# Reading Antibody Mutations at a Bacterial Protein Interface

The target is a bacterial dinitrogenase iron-molybdenum cofactor biosynthesis domain-containing protein.

Target sequence: MKIAIPLFKERVSPHFGSSSRLLLVETNGRKISQEAKWEVGAGSPVEMARRLVDLGVEKLICGGIQSYCKEWLIKKGLIVVDNQKGAAEEIIRNLLQSER

Starting antibody Fv, with heavy (HC) and light (LC) chains each numbered sequentially: VH: EVKLQESGAELVKPGASVKLSCKASGYTLTDSFMDWVKQRPGQGLEWIGNIYLRSGTTNYNEKFKNKATLTVDTSSSTAYMQLSSLTSDDSAVYYCARDYFDDDDDDITGLAFWGQGTSVTVSS VL: DIVMTQSQKFMSTSVGDRVSITCKASQNVNDHLSWYQQKPGKSPKPLIYWASKRSTGVPDRFTGSRSGTDFTLTISNVQSEDLADYFCEQEFGGKGTFGAGTKLELK

Predicted structure:
Amino acid sequence: MKIAIPLFKERVSPHFGSSSRLLLVETNGRKISQEAKWEVGAGSPVEMARRLVDLGVEKLICGGIQSYCKEWLIKKGLIVVDNQKGAAEEIIRNLLQSER
Amino acid sequence: EVKLQESGAELVKPGASVKLSCKASGYTLTDSFMDWVKQRPGQGLEWIGNIYLRSGTTNYNEKFKNKATLTVDTSSSTAYMQLSSLTSDDSAVYYCARDYFDDDDDDITGLAFWGQGTSVTVSS
Amino acid sequence: DIVMTQSQKFMSTSVGDRVSITCKASQNVNDHLSWYQQKPGKSPKPLIYWASKRSTGVPDRFTGSRSGTDFTLTISNVQSEDLADYFCEQEFGGKGTFGAGTKLELK
């Protein structure tokens, strides 16, 4: 599963689309098979949403997200887990523990 | 309340090194960054770099990449900045500052807490 | 590198006036812009973060706004305690850059 987490200062970005980096994680069962931090340019939430689709992201874990972006991403087939906060490494650790 | 206590004034010779400290007290959030800022007399603020208190990951202003080294001791809640190969251009006040995470707002507040500043004077 | 330009080094005002201090980013930094106030001999104090949100304890007369890469700090009903240096700072990409500062003075 390909998972994206928009970052700000090593945390889940509090505002979707405002981040400068994406944490991209690919999982195989309960293990991380690939992990990368991707630098992204400044732009709008729409531009970030389009980028996630183009990258083949299957699950978005993010902070606050505008309703129109969330709905559009869901229509494109993404699972959107919004209103998350905290250190990104904790979010991933907890996610892997809950995948049973 | 978070308080940042910086080390005392330094008088140093050209070519030497100095290590400044910034100790956090009150309560400490390991998921935040400590930033370092330079201010020469009568001049503006220059961002030197920051360090992630949880992991020690650093970001540097390219101008200071060969001048400043940032470290952290998480057990004592103390951040350090070492300045090397000192010249008169390094004579300044150096601030530490850190962000804050509002539990109710989820936003990172910018540099919410500032130390009192450490004066470094490089004398020839 | 991202450059933050405060084109006004000095601004003269009177108590009760409205003033606007500007800051321009050399590229899009989204809302990752903060404003700080500094008085002589003191550490900077936070005013605004995320372009428009007031820091704790900052009076309502301070407002921040953004139009693209142009950022504005507006002080309505200027008070004598507002006479200080004002700095903008961006943190897009996790690296900061300060503007050169604007000194607000009495006429």

Every structure and outcome here is computed, and none has been measured.

## 1. LC W50Q

LC W50 rests against target F8, P14 and H15. What happens with glutamine in its place?

Prediction: The variant ranks far worse and cannot be placed reliably on the target. Glutamine probably cannot cover this ring-rich patch as tryptophan does.

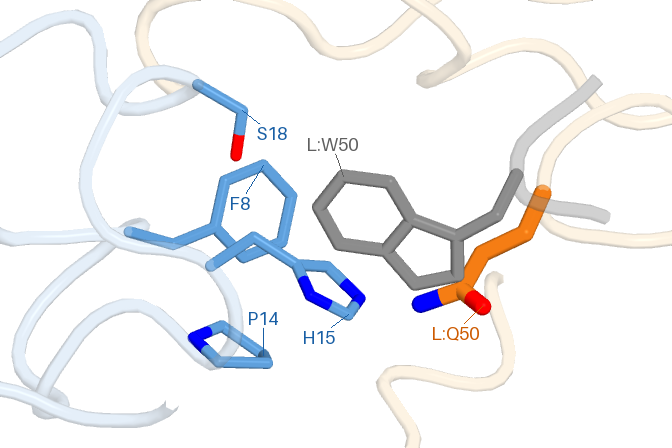
LC W50Q, old side chain gray and new orange, with target F8, P14, H15 and S18 in blue. The close-ups each come from a single predicted structure, whose polar contacts are dashed; the description keeps to bonds found in a majority of the models.

## 2. HC D31E/Y52H and LC E91Q

HC D31 and LC E91 form salt bridges with target R11 and K9, respectively, while HC Y52 contacts target E10. How do these mutations fare together?

Prediction: They are strongly disfavored by the calculation, which finds no dependable pose. Neutralizing a partner of target K9 may contribute, but no mutation is isolated.

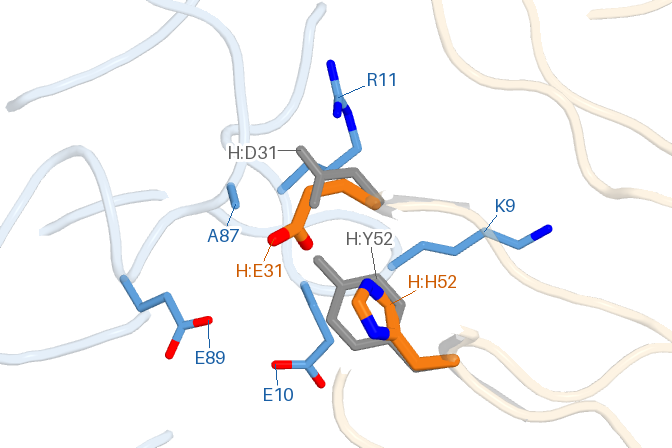
HC D31E/Y52H overlaid on the parent pose, near target K9, E10 and R11.

## 3. HC D106Q and LC E91Y

HC D106 pairs with target K85, and LC E91 with target K9. What follows when both acids become neutral?

Prediction: The ranking is much worse, and the binding mode uncertain. Losing charge pairing with either lysine, or fitting in a bulky tyrosine, could be responsible.

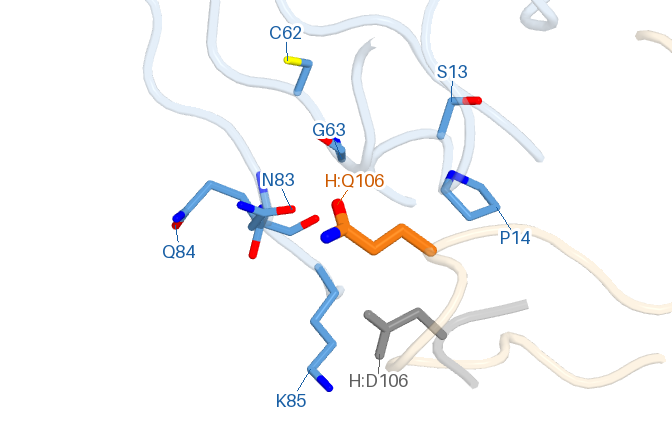
HC D106Q overlaid on the parent pose, near target P14, Q84 and K85.

## 4. HC Y52R

HC Y52 lies against target E10. How does arginine compare?

Prediction: The modelled interface improves, and this becomes the parent sequence. Arginine keeps the contact and adds a salt bridge to target E89, while HC D31 gains packing against target R11. Positive charge plausibly suits these neighboring glutamates.

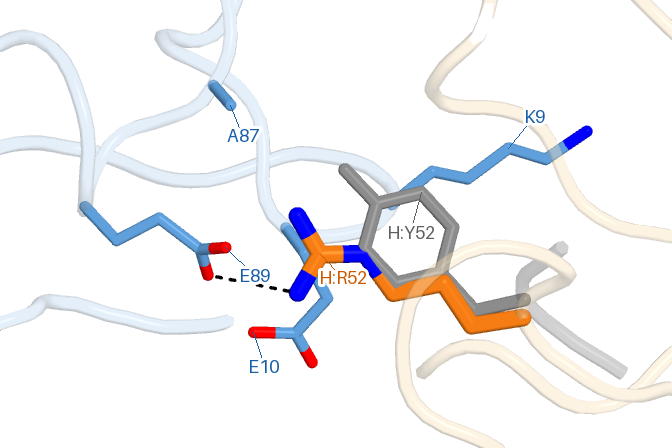
HC Y52R beside target E10 and E89.

## 5. HC D31S/S32R

HC D31 packs and pairs with target R11, whereas HC S32 has no steady contact. What do serine at 31 and arginine at 32 do?

Prediction: The pair ranks far below the parent sequence, with no trustworthy placement. Removing an acid and adding a base may make the loop too positive for target R11.

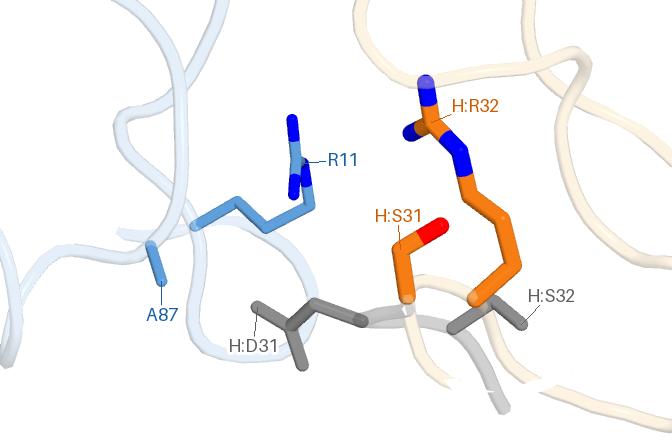
HC D31S/S32R near target R11 and A87.

## 6. HC F33Y/R52Y and LC G94D

HC F33 touches target K9, HC R52 engages target E10 and E89, and LC G94 has no stable partner. How does changing all three rank?

Prediction: It ranks worse. Both tyrosines contact target E10, with HC Y33 hydrogen-bonding to it. LC D94 pairs with target R21 but approaches the acidic target E39. That repulsion, or the lost bridges from HC R52 and R54 to target E89, may outweigh the gains.

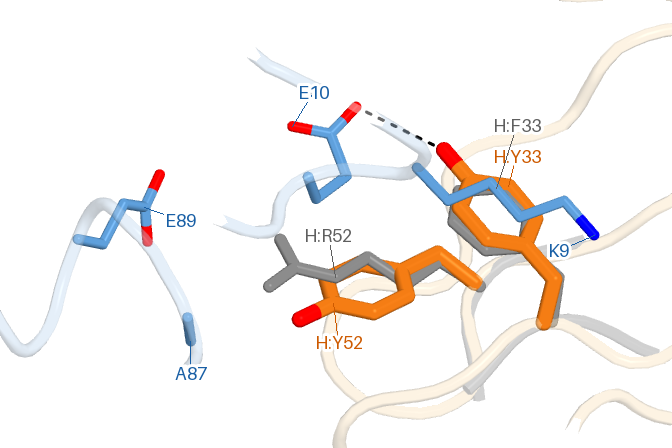
HC F33Y/R52Y with target K9, E10 and E89.

## 7. LC G93H

The backbone of LC G93 hydrogen-bonds to target S20. What does adding a histidine side chain do?

Prediction: The modelled interface deteriorates. Histidine only grazes target S20, E39 and V40, and LC N30 loses its bond to the target S18 backbone. New contacts elsewhere, including an LC F92 backbone bond to target S20, apparently do not compensate.

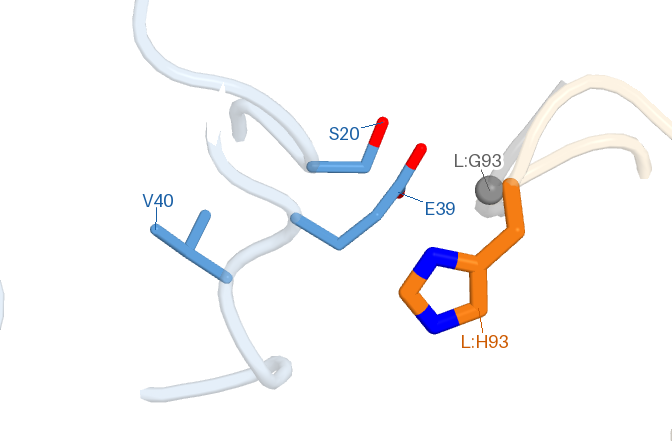
LC G93H beside target S20, E39 and V40.

## 8. HC D107S

HC D107 hydrogen-bonds to target H15. How does serine fare there?

Prediction: Serine is disfavored by the calculation, although HC D106 gains a bridge to target R11. It merely brushes target P14 and H15, probably being too short to keep the bond.

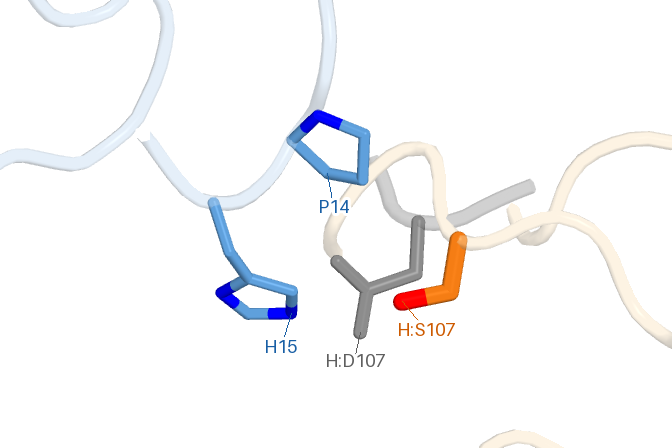
HC D107S next to target P14 and H15.

## 9. LC D31W

LC D31 makes only glancing contact with target H15 and S18. What does tryptophan bring?

Prediction: This variant ranks much worse, and no reliable complex emerges. The sparse original contacts do not explain why, though crowding or loss of charge is possible.

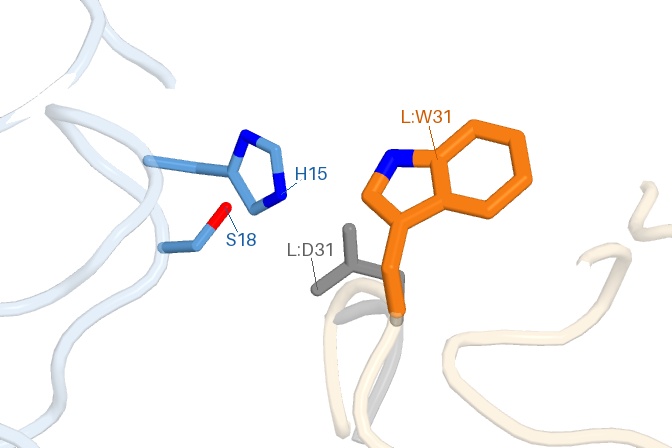
LC D31W near target H15 and S18.

## 10. HC F101S

HC F101 leans on target R11. What is the effect of serine?

Prediction: The variant ranks worse. Serine still contacts target R11, and LC K53 gains a hydrogen bond to target H15, but LC W50 loses its packing against target F8. The cost may therefore be indirect.

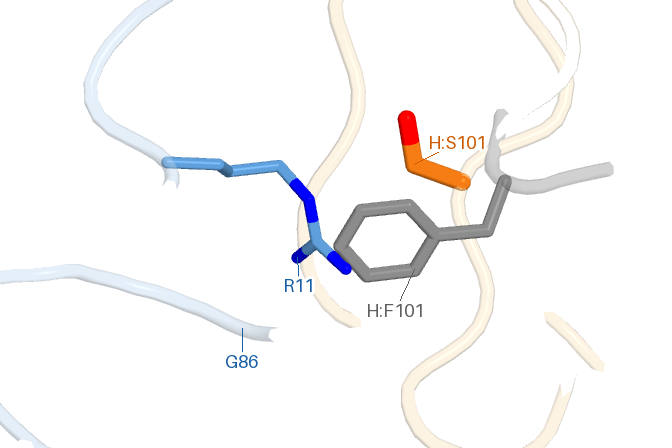
HC F101S with target R11 and G86.

## 11. HC D31T and LC N30S

HC D31 pairs with target R11. LC N30 bonds to the backbone of target S18 and G43 and touches target A42. How do small hydroxyl side chains compare?

Prediction: The calculation strongly disfavors them and settles on no clear pose. Threonine lacks the charge and serine may lack the reach, but their effects cannot be separated.

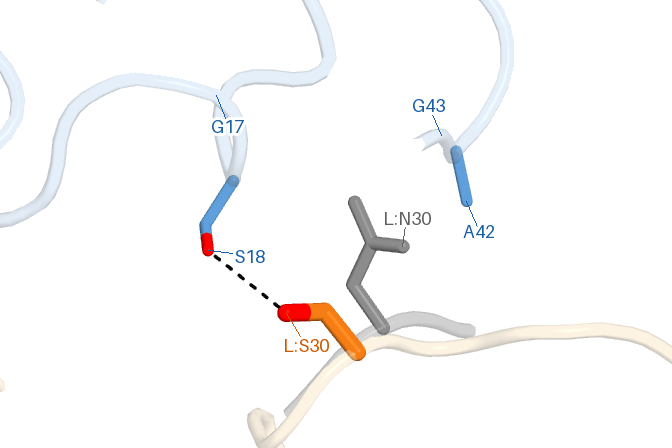
LC N30S among target G17, S18, A42 and G43.

## 12. HC F33W and LC G94D

HC F33 packs against target K9, while LC G94 has no steady contact. What happens with tryptophan and aspartate?

Prediction: The pair is favored by the calculation and joins the parent sequence. Both residues pack against target K9 and hydrogen-bond to its backbone. LC D94 also bridges to target R21, despite lying near the acidic target E10. Enclosing K9 may be the benefit, though neither mutation earns sole credit.

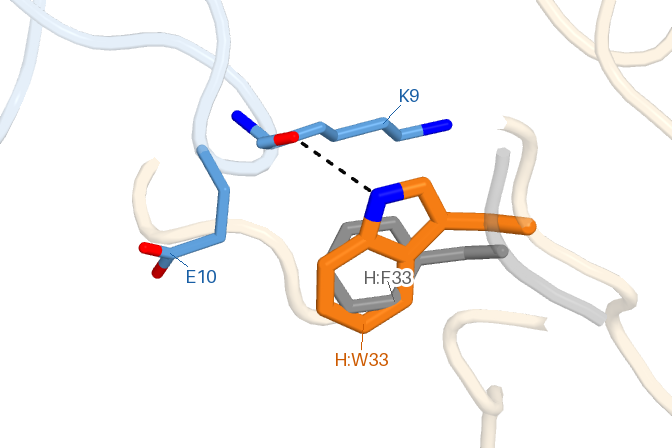
HC F33W beside target K9 and E10.

## 13. HC R52Y/D105E and LC G93Y

HC R52 engages target E10 and E89, HC D105 skims target K85, and the LC G93 backbone bonds to target S20. How does this combination fare?

Prediction: It ranks better, and all three mutations carry forward. HC Y52 packs against target E10 and R11, LC Y93 rests on target S20, and HC E105 has no steady contact. Target R11 now pairs with HC D99, its bridge to HC D31 giving way to a backbone hydrogen bond.

This rearrangement may offset the lost bridge to target E89. The preferred residue at HC 52 seems to depend on context, and bulk alone cannot explain the result for LC G93H.

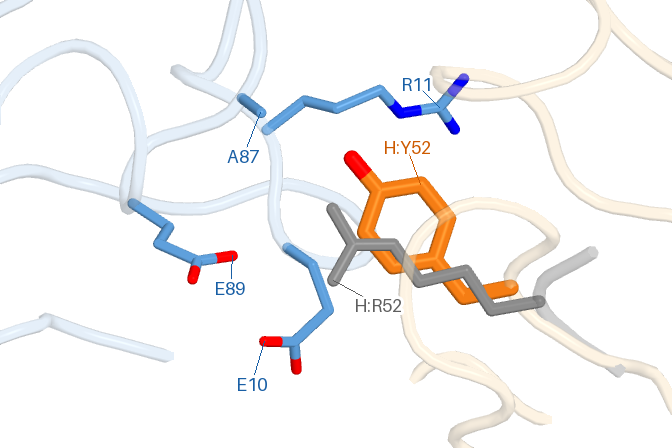
HC R52Y with target E10, R11 and E89.

## 14. HC W33K/R54H/D103Y

HC W33 covers target K9 and E10, HC R54 pairs with target E90, and HC D103 pairs with target K85. What does replacing them do?

Prediction: The result ranks far worse, with no convincing placement. Lysine beside target K9 may be repelled, and both salt bridges are probably lost.

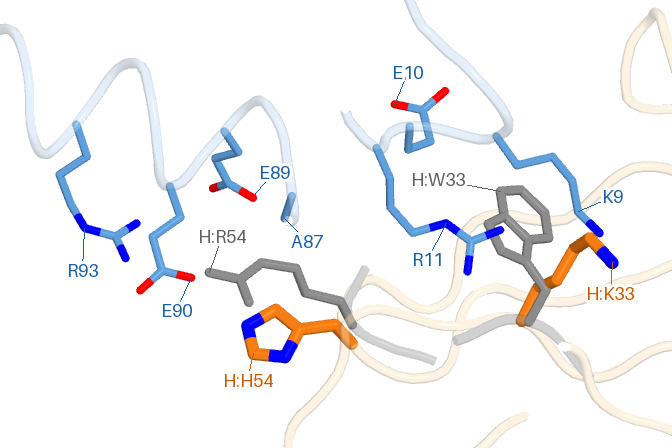
HC W33K/R54H overlaid on the parent pose, near target K9, E10 and E90.

## 15. HC S32Q/Y52F

HC S32 scarcely reaches target R11, while HC Y52 contacts target E10 and R11. What if the first grows and the second loses its hydroxyl?

Prediction: The variant is heavily disfavored, and its pose is uncertain. The parent's contacts offer no clear explanation, though glutamine might crowd the loop.

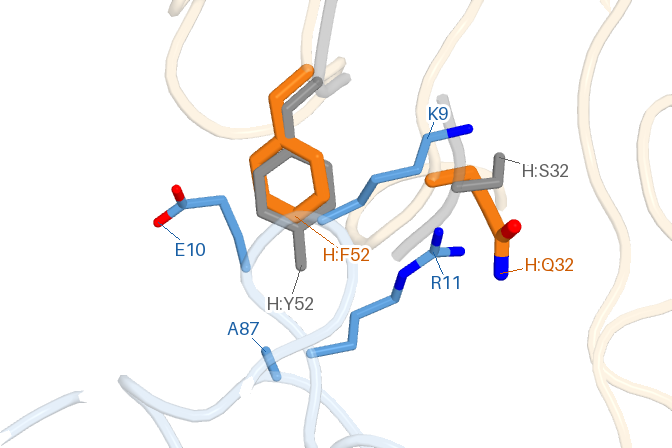
HC S32Q/Y52F overlaid on the parent pose, near target E10 and R11.

## 16. HC N50D

HC N50 lightly touches target K9. What does an acid do here?

Prediction: The modelled interface deteriorates sharply. Aspartate does pair with target K9, but the bridges from HC D99 to target R11 and from HC D103 to target K85 disappear. K9 already has acidic partners, so another may disturb the wider network.

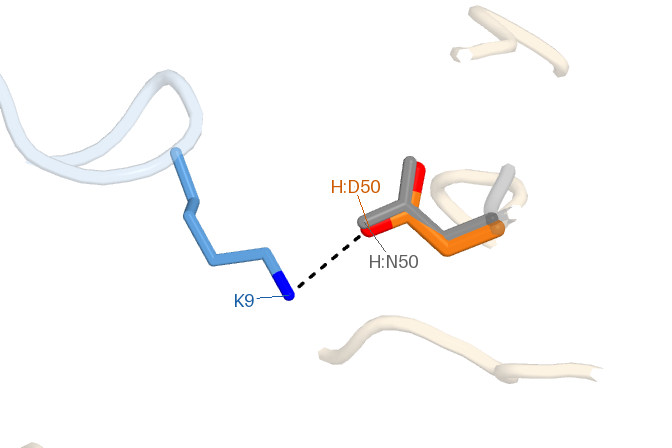
HC N50D beside target K9.

## 17. HC S32L/N50H/F101L

HC S32 and N50 graze target R11 and K9, respectively, and HC F101 now lies against target K85. How do leucine, histidine and leucine compare?

Prediction: Together they rank far worse. HC L32 and H50 make no steady contact, and HC L101 shifts to target R11. That arginine loses HC D99 and pairs with HC D31 and D106 instead, possibly a poorer arrangement.

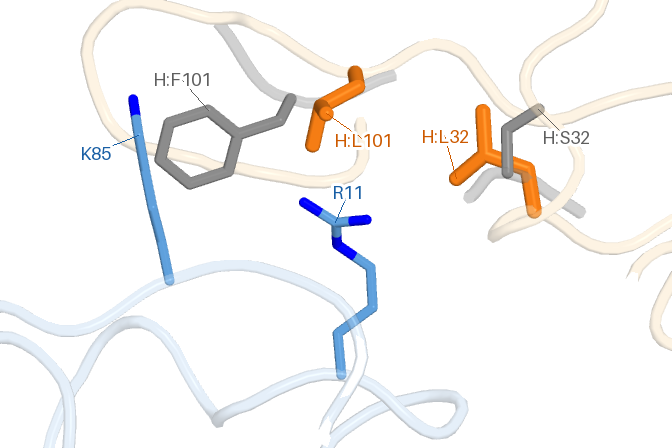
HC S32L/F101L near target R11 and K85.

## What the predictions favor

The best design is variant 13, which ranks far better than the start and has a confidently predicted interface. It carries HC F33W/D105E and LC G93Y/G94D, with HC 52 back to tyrosine.

Final sequence: VH: EVKLQESGAELVKPGASVKLSCKASGYTLTDSWMDWVKQRPGQGLEWIGNIYLRSGTTNYNEKFKNKATLTVDTSSSTAYMQLSSLTSDDSAVYYCARDYFDDDEDDITGLAFWGQGTSVTVSS VL: DIVMTQSQKFMSTSVGDRVSITCKASQNVNDHLSWYQQKPGKSPKPLIYWASKRSTGVPDRFTGSRSGTDFTLTISNVQSEDLADYFCEQEFYDKGTFGAGTKLELK

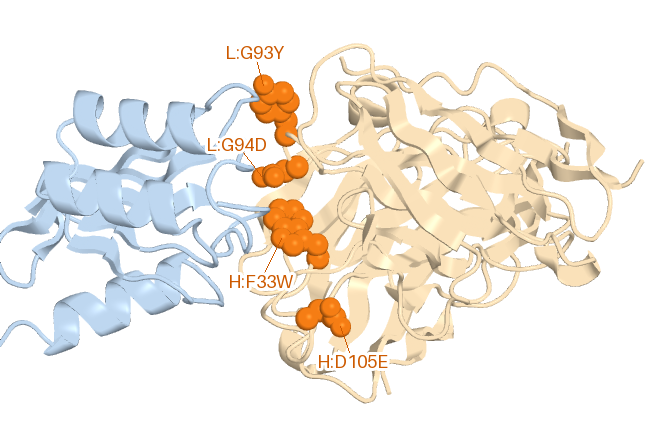
The final complex, target pale blue and binder pale orange, with side chains changed from the start as orange spheres.

The predictions favor well-placed acids facing the target's basic residues: LC E91 at K9, HC D99 at K9 and R11, LC D94 at R21, and HC D103 at K85. HC R54 supplies the opposite charge for target E90.

They also favor aromatic packing, with HC W33 and Y52 along target K9 to R11, LC W50 over target P14 and H15, and LC F92 and Y93 around target S20. HC F101 and I108 add nonpolar contact. Polar side chains need enough reach, as with HC D107 at target H15 and LC N30 at the backbone of target S18 and G43.

The single mutations argue against smaller polar replacements at LC 50, HC 101 and HC 107, tryptophan at LC 31, histidine at LC 93, and aspartate at HC 50. Enlarging HC S32, replacing HC D31 and neutralizing LC E91 also look risky, though these appear only in combinations. A new salt bridge is best judged alongside the contacts it displaces.